# Minibinder mutations at the interface with a TonB C-terminal domain-containing protein

The target is a TonB C-terminal domain-containing protein from Polaribacter butkevichii.

Target sequence: MRILIIILAILSLSETIHSQNKSEKEKIFEFENVEITPLFEKCKPKKKAEKEKKCVKKEIMNFIYENFSHLLVGELGLPAGKYELNSKFIIGKNGEILNIAVKSENLELKKEMETVLKLMPKFSRPGKVNGIAVSTEYSLPFKIYVE

Starting binder sequence: QALFSAQANETGVFLVYMPELKNGEFLFKYKRITASEIQGLSKKELKKLVKEFKKRFIKFLKKEQKKQ

In silico complex, binder last:
Amino acid sequence: MRILIIILAILSLSETIHSQNKSEKEKIFEFENVEITPLFEKCKPKKKAEKEKKCVKKEIMNFIYENFSHLLVGELGLPAGKYELNSKFIIGKNGEILNIAVKSENLELKKEMETVLKLMPKFSRPGKVNGIAVSTEYSLPFKIYVE
Amino acid sequence: QALFSAQANETGVFLVYMPELKNGEFLFKYKRITASEIQGLSKKELKKLVKEFKKRFIKFLKKEQKKQ
């Protein structure tokens, strides 16, 4: 009976270690720190990574502007104030949009931003480090101000 | 680069301004003008409201940039 309990504990620990090792092998780079910038639709390759990053940020912002329901803000009757919608997502090794996360105290605004980010097309180019496609985290600090 | 637009429905008109701040933060700023408020305004008065909103937003943006 005691030997069986020890064996079961060892097996449970082994499964936990195996799962952690798989997770730790996949490095995710921040958008600002990748060597080759992920490219979003309308953005073309540039010699300077700063110009590419500026285009990508602008075109993501334009995409959100074009797809976010501004009329929802009115329909909700939000009091004047500040509303946080801080968001992030992963740009996968094939340019796919993964792991969308939106932090907001307003559930309807949160759902709207989640819907908008789910509509984003795949990136035309992933991020790269040392010539290898990598997963890239894009952080989108975002606020709404209502007068 | 900042974008201004106006969008409308039966609940009112919204003015939207979308800059990127120096800290990499994005924002939308809204001014709601209700259907009741619009009904009482001339075309000239509405243009003045739009102009004043843009002016206040530019001032607001400069203040937010200084906090960075």
């Amino acid at each position: 009976m005691r030997i069986l309990i020890i064996i079961l504990a060892i097996l449970s620990l082994s499964e936990t270690i195996h799962s952690q090792n798989k997770s730790e092998k996949e490095k995710i780079f921040e958008f600002e720190n990748v060597e080759i910038t992920p490219l979003f639709e309308k953005c073309k390759p540039k010699k300077k990574a700063e110009k590419e990053k500026k285009c990508v940020k602008k075109e993501i912002m334009n995409f959100i502007y074009e797809n976010f329901s501004h009329l929802l803000v009115g329909e909700l009757g939000l009091p004047a104030g500040k509303y946080e919608l801080n968001s992030k997502f992963i740009i996968g090794k094939n340019g796919e949009i993964l792991n969308i996360a939106v932090k907001s105290e307003n559930l309807e605004l949160k759902k709207e931003m989640e819907t908008v980010l789910k509509l984003m097309p795949k990136f035309s180019r992933p991020g790269k480090v040392n010539g290898i496609a990598v997963s890239t985290e894009y952080s989108l600090p975002f606020k709404i101000y209502v007068e | 680069q900042a974008l201004f637009s106006a969008q409308a429905n039966e609940t009112g008109v919204f003015l939207v301004y979308m800059p990127e701040l120096k800290n990499g933060e994005f924002l939308f700023k809204y001014k709601r003008i209700t259907a009741s408020e619009i009904q009482g305004l001339s075309k000239k008065e509405l243009k003045k409201l739009v102009k004043e909103f843009k002016k206040r937003f530019i001032k607001f943006l400069k203040k937010e940039q200084k906090k960075q």

Every structure and effect described here is a computational prediction, not a measurement.

## Binder strands 1 and 2 and the target's helical surface

The first mutant carries L3Y in binder strand 1, and the predicted effect is neutral. Leu3 only grazes target Asn62, whereas the larger tyrosine rests against it and forms a hydrogen bond. The added contact brings no evident advantage, so the starting design remains the incumbent, the best design so far.

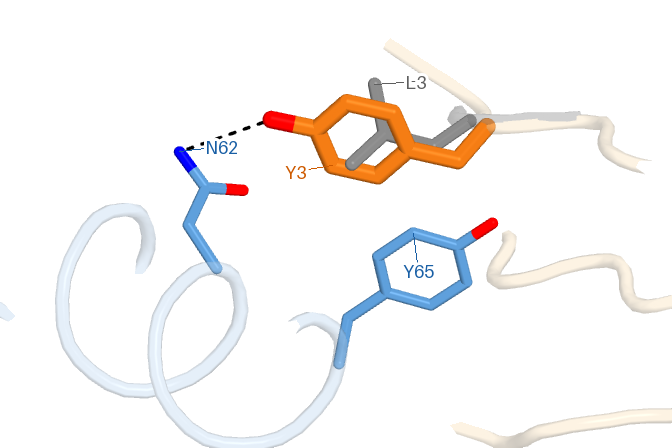
L3Y near target Asn62 and Tyr65, with the old side chain in gray, the new one in orange and target residues in blue. Each close-up shows one of several predicted models, with close polar atoms joined by dashes; the text goes by what most predictions agree on, which may be fewer bonds.

F14I in strand 2 and F26L in strand 3 together have a large positive predicted effect, and this mutant becomes the incumbent. Ile14 keeps the contacts with target Leu71 and Gly74 and adds His70. Leu26 retains backbone hydrogen bonds to target Pro141 and Lys143 and packing against Met61, Leu140 and Phe142, while also reaching Ile64. Elsewhere, binder Ser5, Gln7 and Arg32 gain contacts. Branched aliphatic side chains may fit these largely nonpolar patches better than rings, although neither mutation is tested alone.

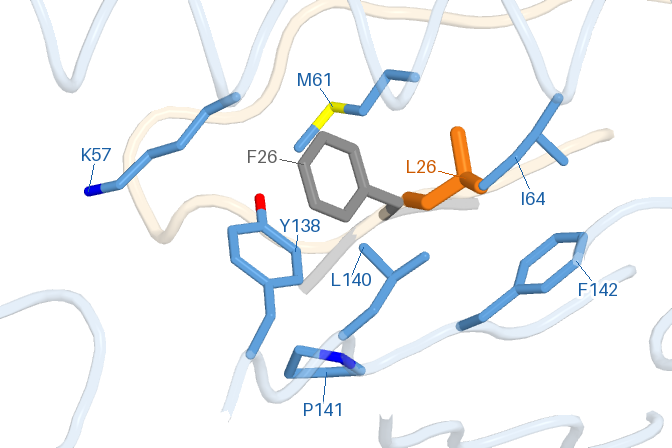
F26L among target Met61, Ile64, Leu140 and Phe142.

## Binder strand 3 and its neighbors

G24D, Y30R and R32I all fall in strand 3, and their predicted effect is strongly negative. In the incumbent, Gly24 lies at the edge of the patch around target Met61, Tyr30 contacts target His70, Val73 and Ile144, and Arg32 hydrogen-bonds to the backbone of target Gly74. New charges beside nonpolar surfaces may be costly, but the mutant cannot be placed reliably on the target, leaving the cause open.

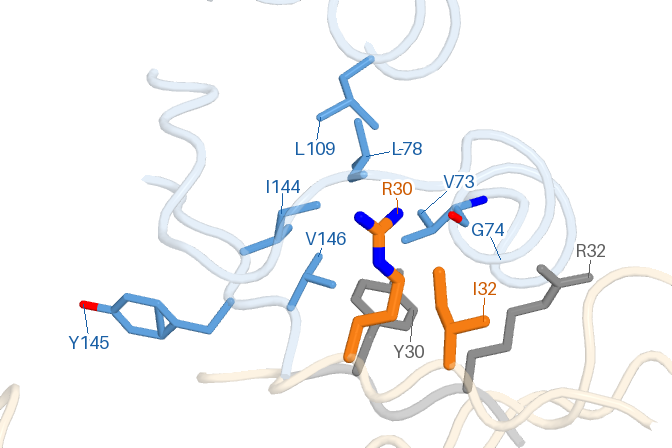
Y30R and R32I laid onto the earlier pose, near target Val73, Gly74 and Ile144.

For E25Y with R32A, also in strand 3, the predicted effect is large and negative. Tyrosine cannot reproduce the salt bridge from Glu25 to target Lys143, and alanine lacks the side chain with which Arg32 reaches target Gly74. Either loss could matter, and no dependable model of the complex emerges to distinguish them.

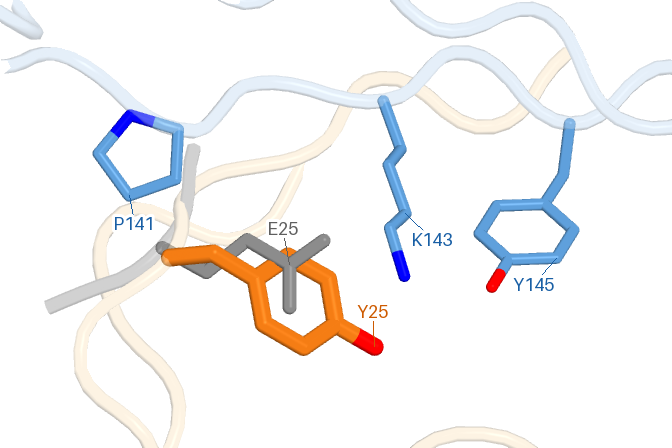
E25Y beside target Pro141, Lys143 and Tyr145.

The single mutation E20M in strand 2 has a positive predicted effect and is carried forward. Glu20 has no stable partner, whereas Met20 lies against target Met61 and Tyr65. A flexible nonpolar side chain probably suits this hydrophobic surface better than a carboxylate. Binder Met18 also gains target His70, while binder Ser5 and Val16 lose interactions with target Tyr65.

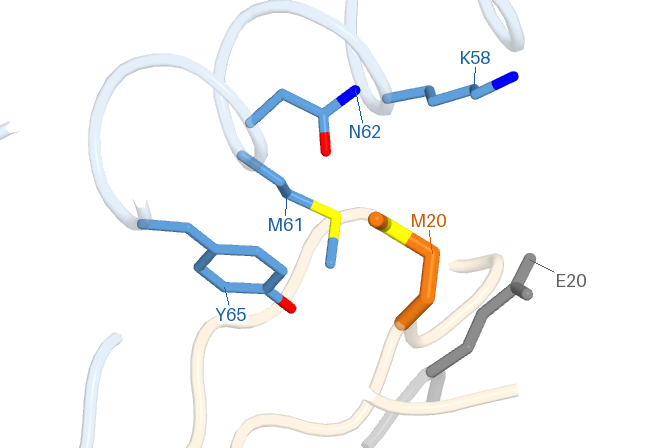
E20M near target Lys58, Met61, Asn62 and Tyr65.

Combining S5L in strand 1 with Y30S in strand 3 gives a strongly negative predicted effect. Ser5 only brushes target His70 in this incumbent, but Tyr30 hydrogen-bonds to that histidine and covers target Val73 and Ile144. The mutant has no reliable placement. Loss of the ring may contribute in this background, but it cannot be separated from the added leucine.

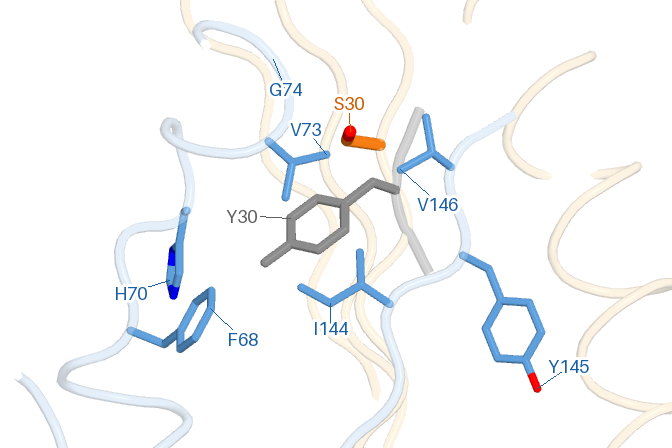
Y30S near target His70, Val73 and Ile144.

The next mutant combines P19A in strand 2, F28Q in strand 3 and F60L in helix 2. The predicted effect is positive, and all three enter the incumbent. Ala19 loses proline's backbone hydrogen bond to target Tyr65, and Leu60 preserves the contact with target Tyr145. Gln28 gives up packing against target Tyr65, Phe68 and His70 but keeps Phe142 and the backbone pairing with Lys143 and Tyr145.

Meanwhile, the backbone of binder Phe4 gains a hydrogen bond to target Tyr65, binder Met18 trades target His70 for Met61 and Phe142, and binder Arg32 leaves target Gly74. The benefit may come from this resettling of the sheet, since the mutated residues' own contacts do not explain it.

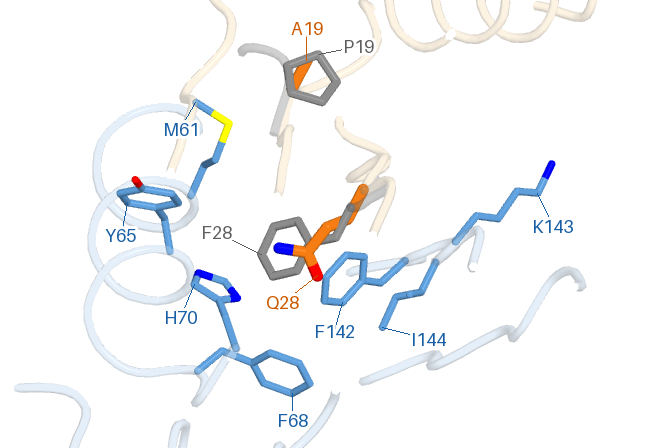
F28Q and P19A with target Met61, Tyr65, Phe68, His70 and Phe142.

Made alone on this incumbent, Y30S has a neutral predicted effect and is not retained. Serine loses the side-chain contacts with target His70, Val73, Ile144 and Val146 but preserves the backbone hydrogen bonds to Tyr145 and Glu147. Here, strand pairing appears sufficient without the ring.

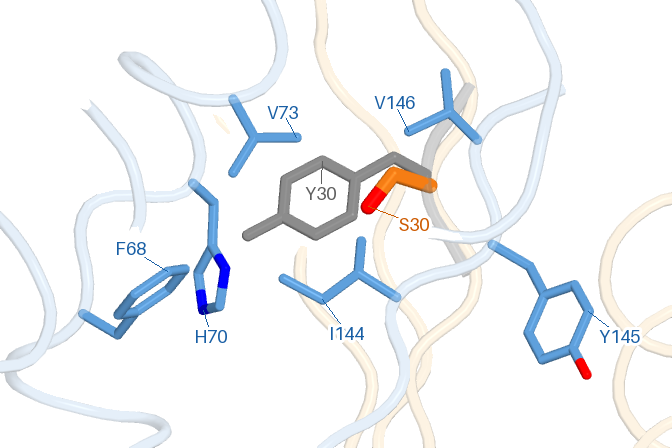
Y30S with target His70, Val73, Ile144 and Val146.

Q7Y in strand 1, T11N in the following loop and Y30F in strand 3 are together predicted to be neutral, leaving the incumbent in place. Tyr7 gains a hydrogen bond to target His70 but loses Leu71, and Asn11 drops threonine's bond to target Glu75. Phe30 keeps most of the ring's packing but lacks the hydroxyl to bond with target His70. These exchanges may offset one another or simply matter little.

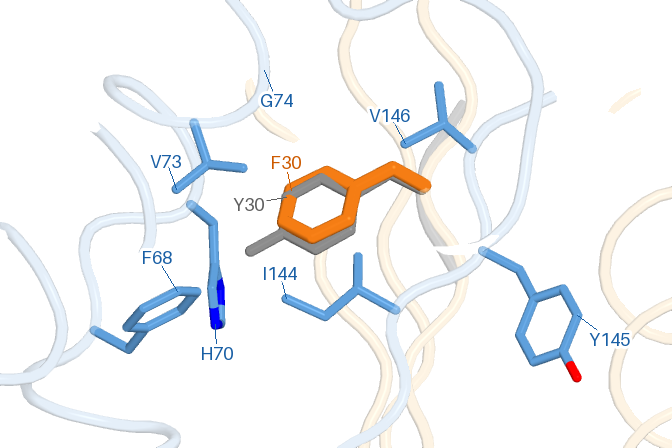
Y30F beside target His70, Val73, Gly74 and Ile144.

## The binder sheet around target Tyr65 and His70

The predicted effect of F4P in strand 1 with Q65N in binder helix 2 is strongly negative. Binder Gln65 has no lasting target contact, whereas the Phe4 backbone hydrogen-bonds to target Tyr65. Proline lacks an amide hydrogen and often distorts strands, making it the likelier cause, although the mutant's position on the target is too uncertain to confirm this.

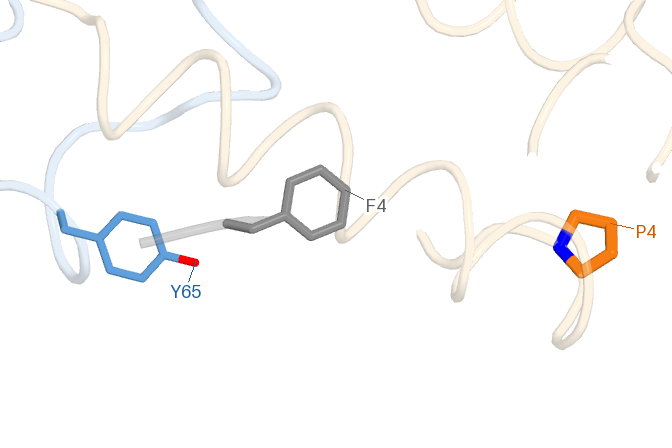
F4P laid onto the earlier pose, beside target Tyr65.

Pairing F4P with G12M in strand 2 also has a large negative predicted effect. Gly12 makes no persistent target contact, and again no trustworthy complex results. The shared proline points to the backbone at position 4, though replacing a glycine next to a loop could independently strain the fold.

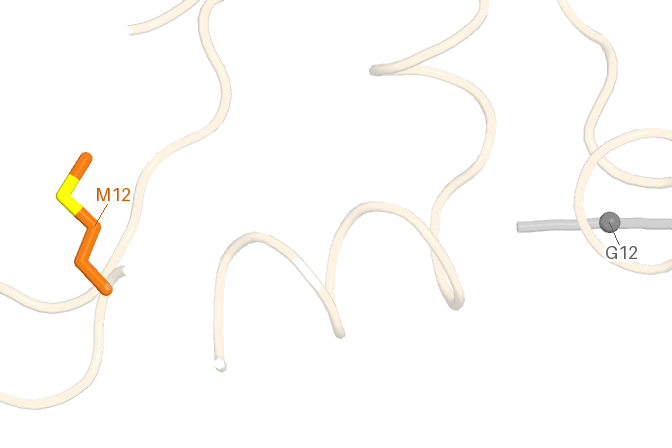
G12M laid onto the earlier pose, with no target residue close enough to draw.

The reversion Q28F in strand 3 is neutral in predicted effect, so Gln28 stays. Phenylalanine keeps the backbone pairing and the contact with target Phe142 and regains His70, while binder Met18 loses target Phe142. Either side chain appears acceptable, suggesting that the earlier triple mutant owes its gain more to P19A, F60L or both.

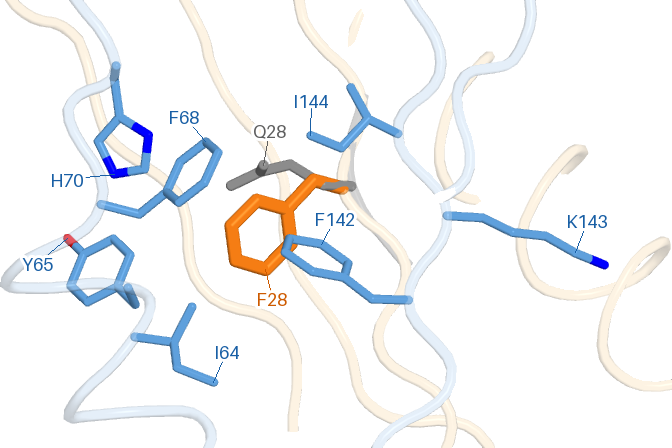
Q28F among target Tyr65, Phe68, His70 and Phe142.

With Q7S and N9K in strand 1 and K29Y in strand 3, the predicted effect is negative. Ser7 largely loses glutamine's packing against target His70 and Leu71, and Lys9 loses asparagine's hydrogen bond to target Glu75 and most contact with Leu71. Tyr29 replaces a salt bridge to target Glu147 with a hydrogen bond. Thinner coverage of the target helix and the missing charge pair may both contribute.

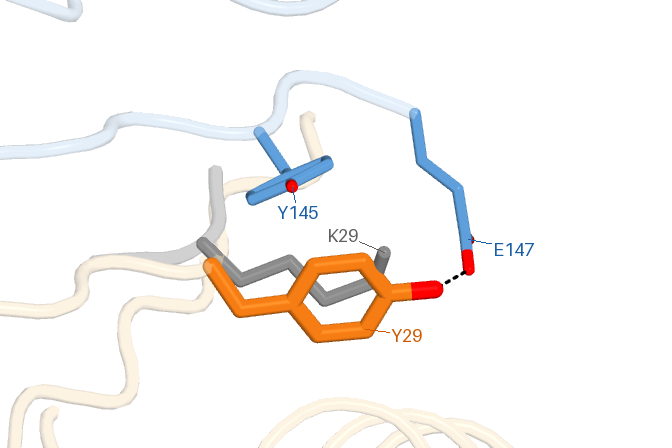
K29Y beside target Tyr145 and Glu147.

A mutant carrying F4Y and S5G in strand 1 and M18L in strand 2 shows a large negative predicted effect. All three original residues contact target Tyr65, and Met18 also reaches target Met61 and Phe142. In the mutant the binder shifts: Tyr4 and Gly5 merely skim other target residues, Leu18 has no stable partner, and Lys31 loses its salt bridge to target Glu147. Glycine may loosen the strand, or leucine may lack methionine's reach, but neither idea is tested separately.

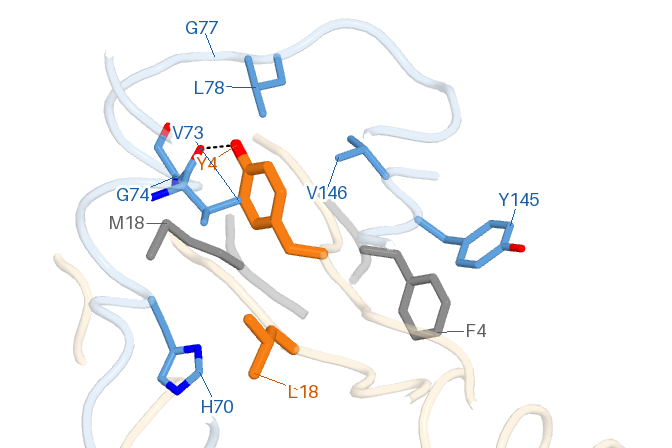
F4Y and M18L, with the old binder laid onto the new pose, near target His70, Val73 and Tyr145.

On its own, S5L has a neutral predicted effect and is not adopted. Leucine keeps serine's contact with target Tyr65 and adds His70, while binder Asn9, Ile14 and Lys29 each lose some packing. S5L and Y30S are thus tolerated separately here, so their earlier joint effect may reflect either the combination or the different background.

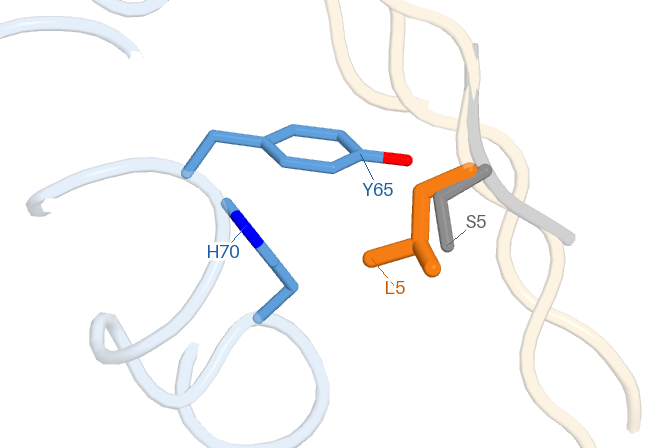
S5L with target Tyr65 and His70.

For S5T, the predicted effect is likewise neutral, and the incumbent stands. Threonine also extends the contact from target Tyr65 to His70, while binder Asn9 and Ile14 lose packing against target Leu71 and Gly74, respectively. Extra bulk at position 5 seems only to redistribute contacts.

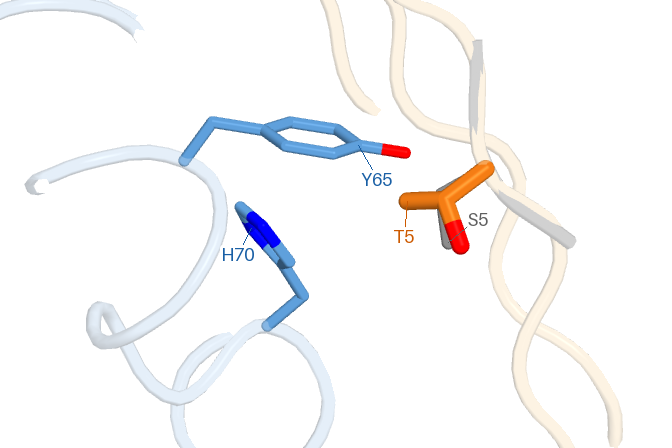
S5T with target Tyr65 and His70.

## The whole interface

The best design carries F14I, P19A, E20M, F26L, F28Q and F60L. Relative to the start, their predicted effect is large and positive, and the interface is modelled with confidence.

Final binder sequence: QALFSAQANETGVILVYMAMLKNGELLQKYKRITASEIQGLSKKELKKLVKEFKKRFIKLLKKEQKKQ

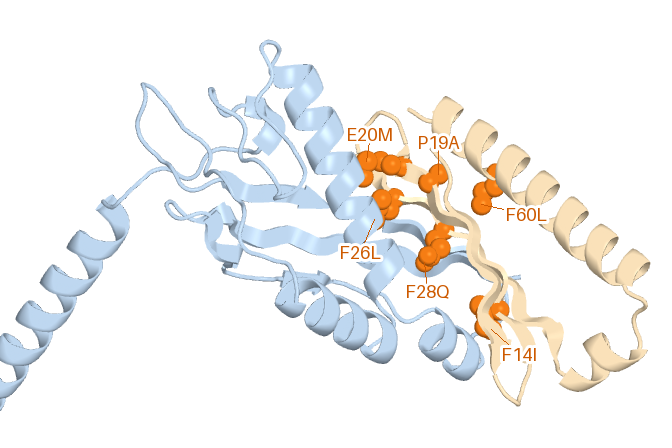
The final complex, with the target in pale blue, the binder in pale orange and side chains that differ from the start as orange spheres.

The predictions favor a binder that pairs with the target's strand, using the backbones of binder positions 26, 28 and 30 to hydrogen-bond with target Pro141, Lys143, Tyr145 and Glu147. Side chains have some latitude: position 28 accepts glutamine or phenylalanine, and position 30 accepts serine in the final background.

Beside this pairing, they favor aliphatic side chains. The clearest case is binder Met20 against target Met61. Binder Leu26, against target Met61, Ile64 and Phe142, and binder Ile14, against target His70 and Leu71, are supported as a pair. Evidence from combined mutations also favors keeping binder Met18 on the hydrophobic patch, polar Gln7 and Asn9 along the target helix, and complementary charges, with binder Glu25 facing target Lys143 and binder Lys29 facing target Glu147.

The predictions disfavor combinations that put proline or glycine into binder strand 1, add charges at positions 24 and 30, or remove those salt bridges. Replacing binder Arg32 or pairing S5L with Y30S also warrants caution, while larger side chains at binder position 3 or 5 alone bring no predicted gain.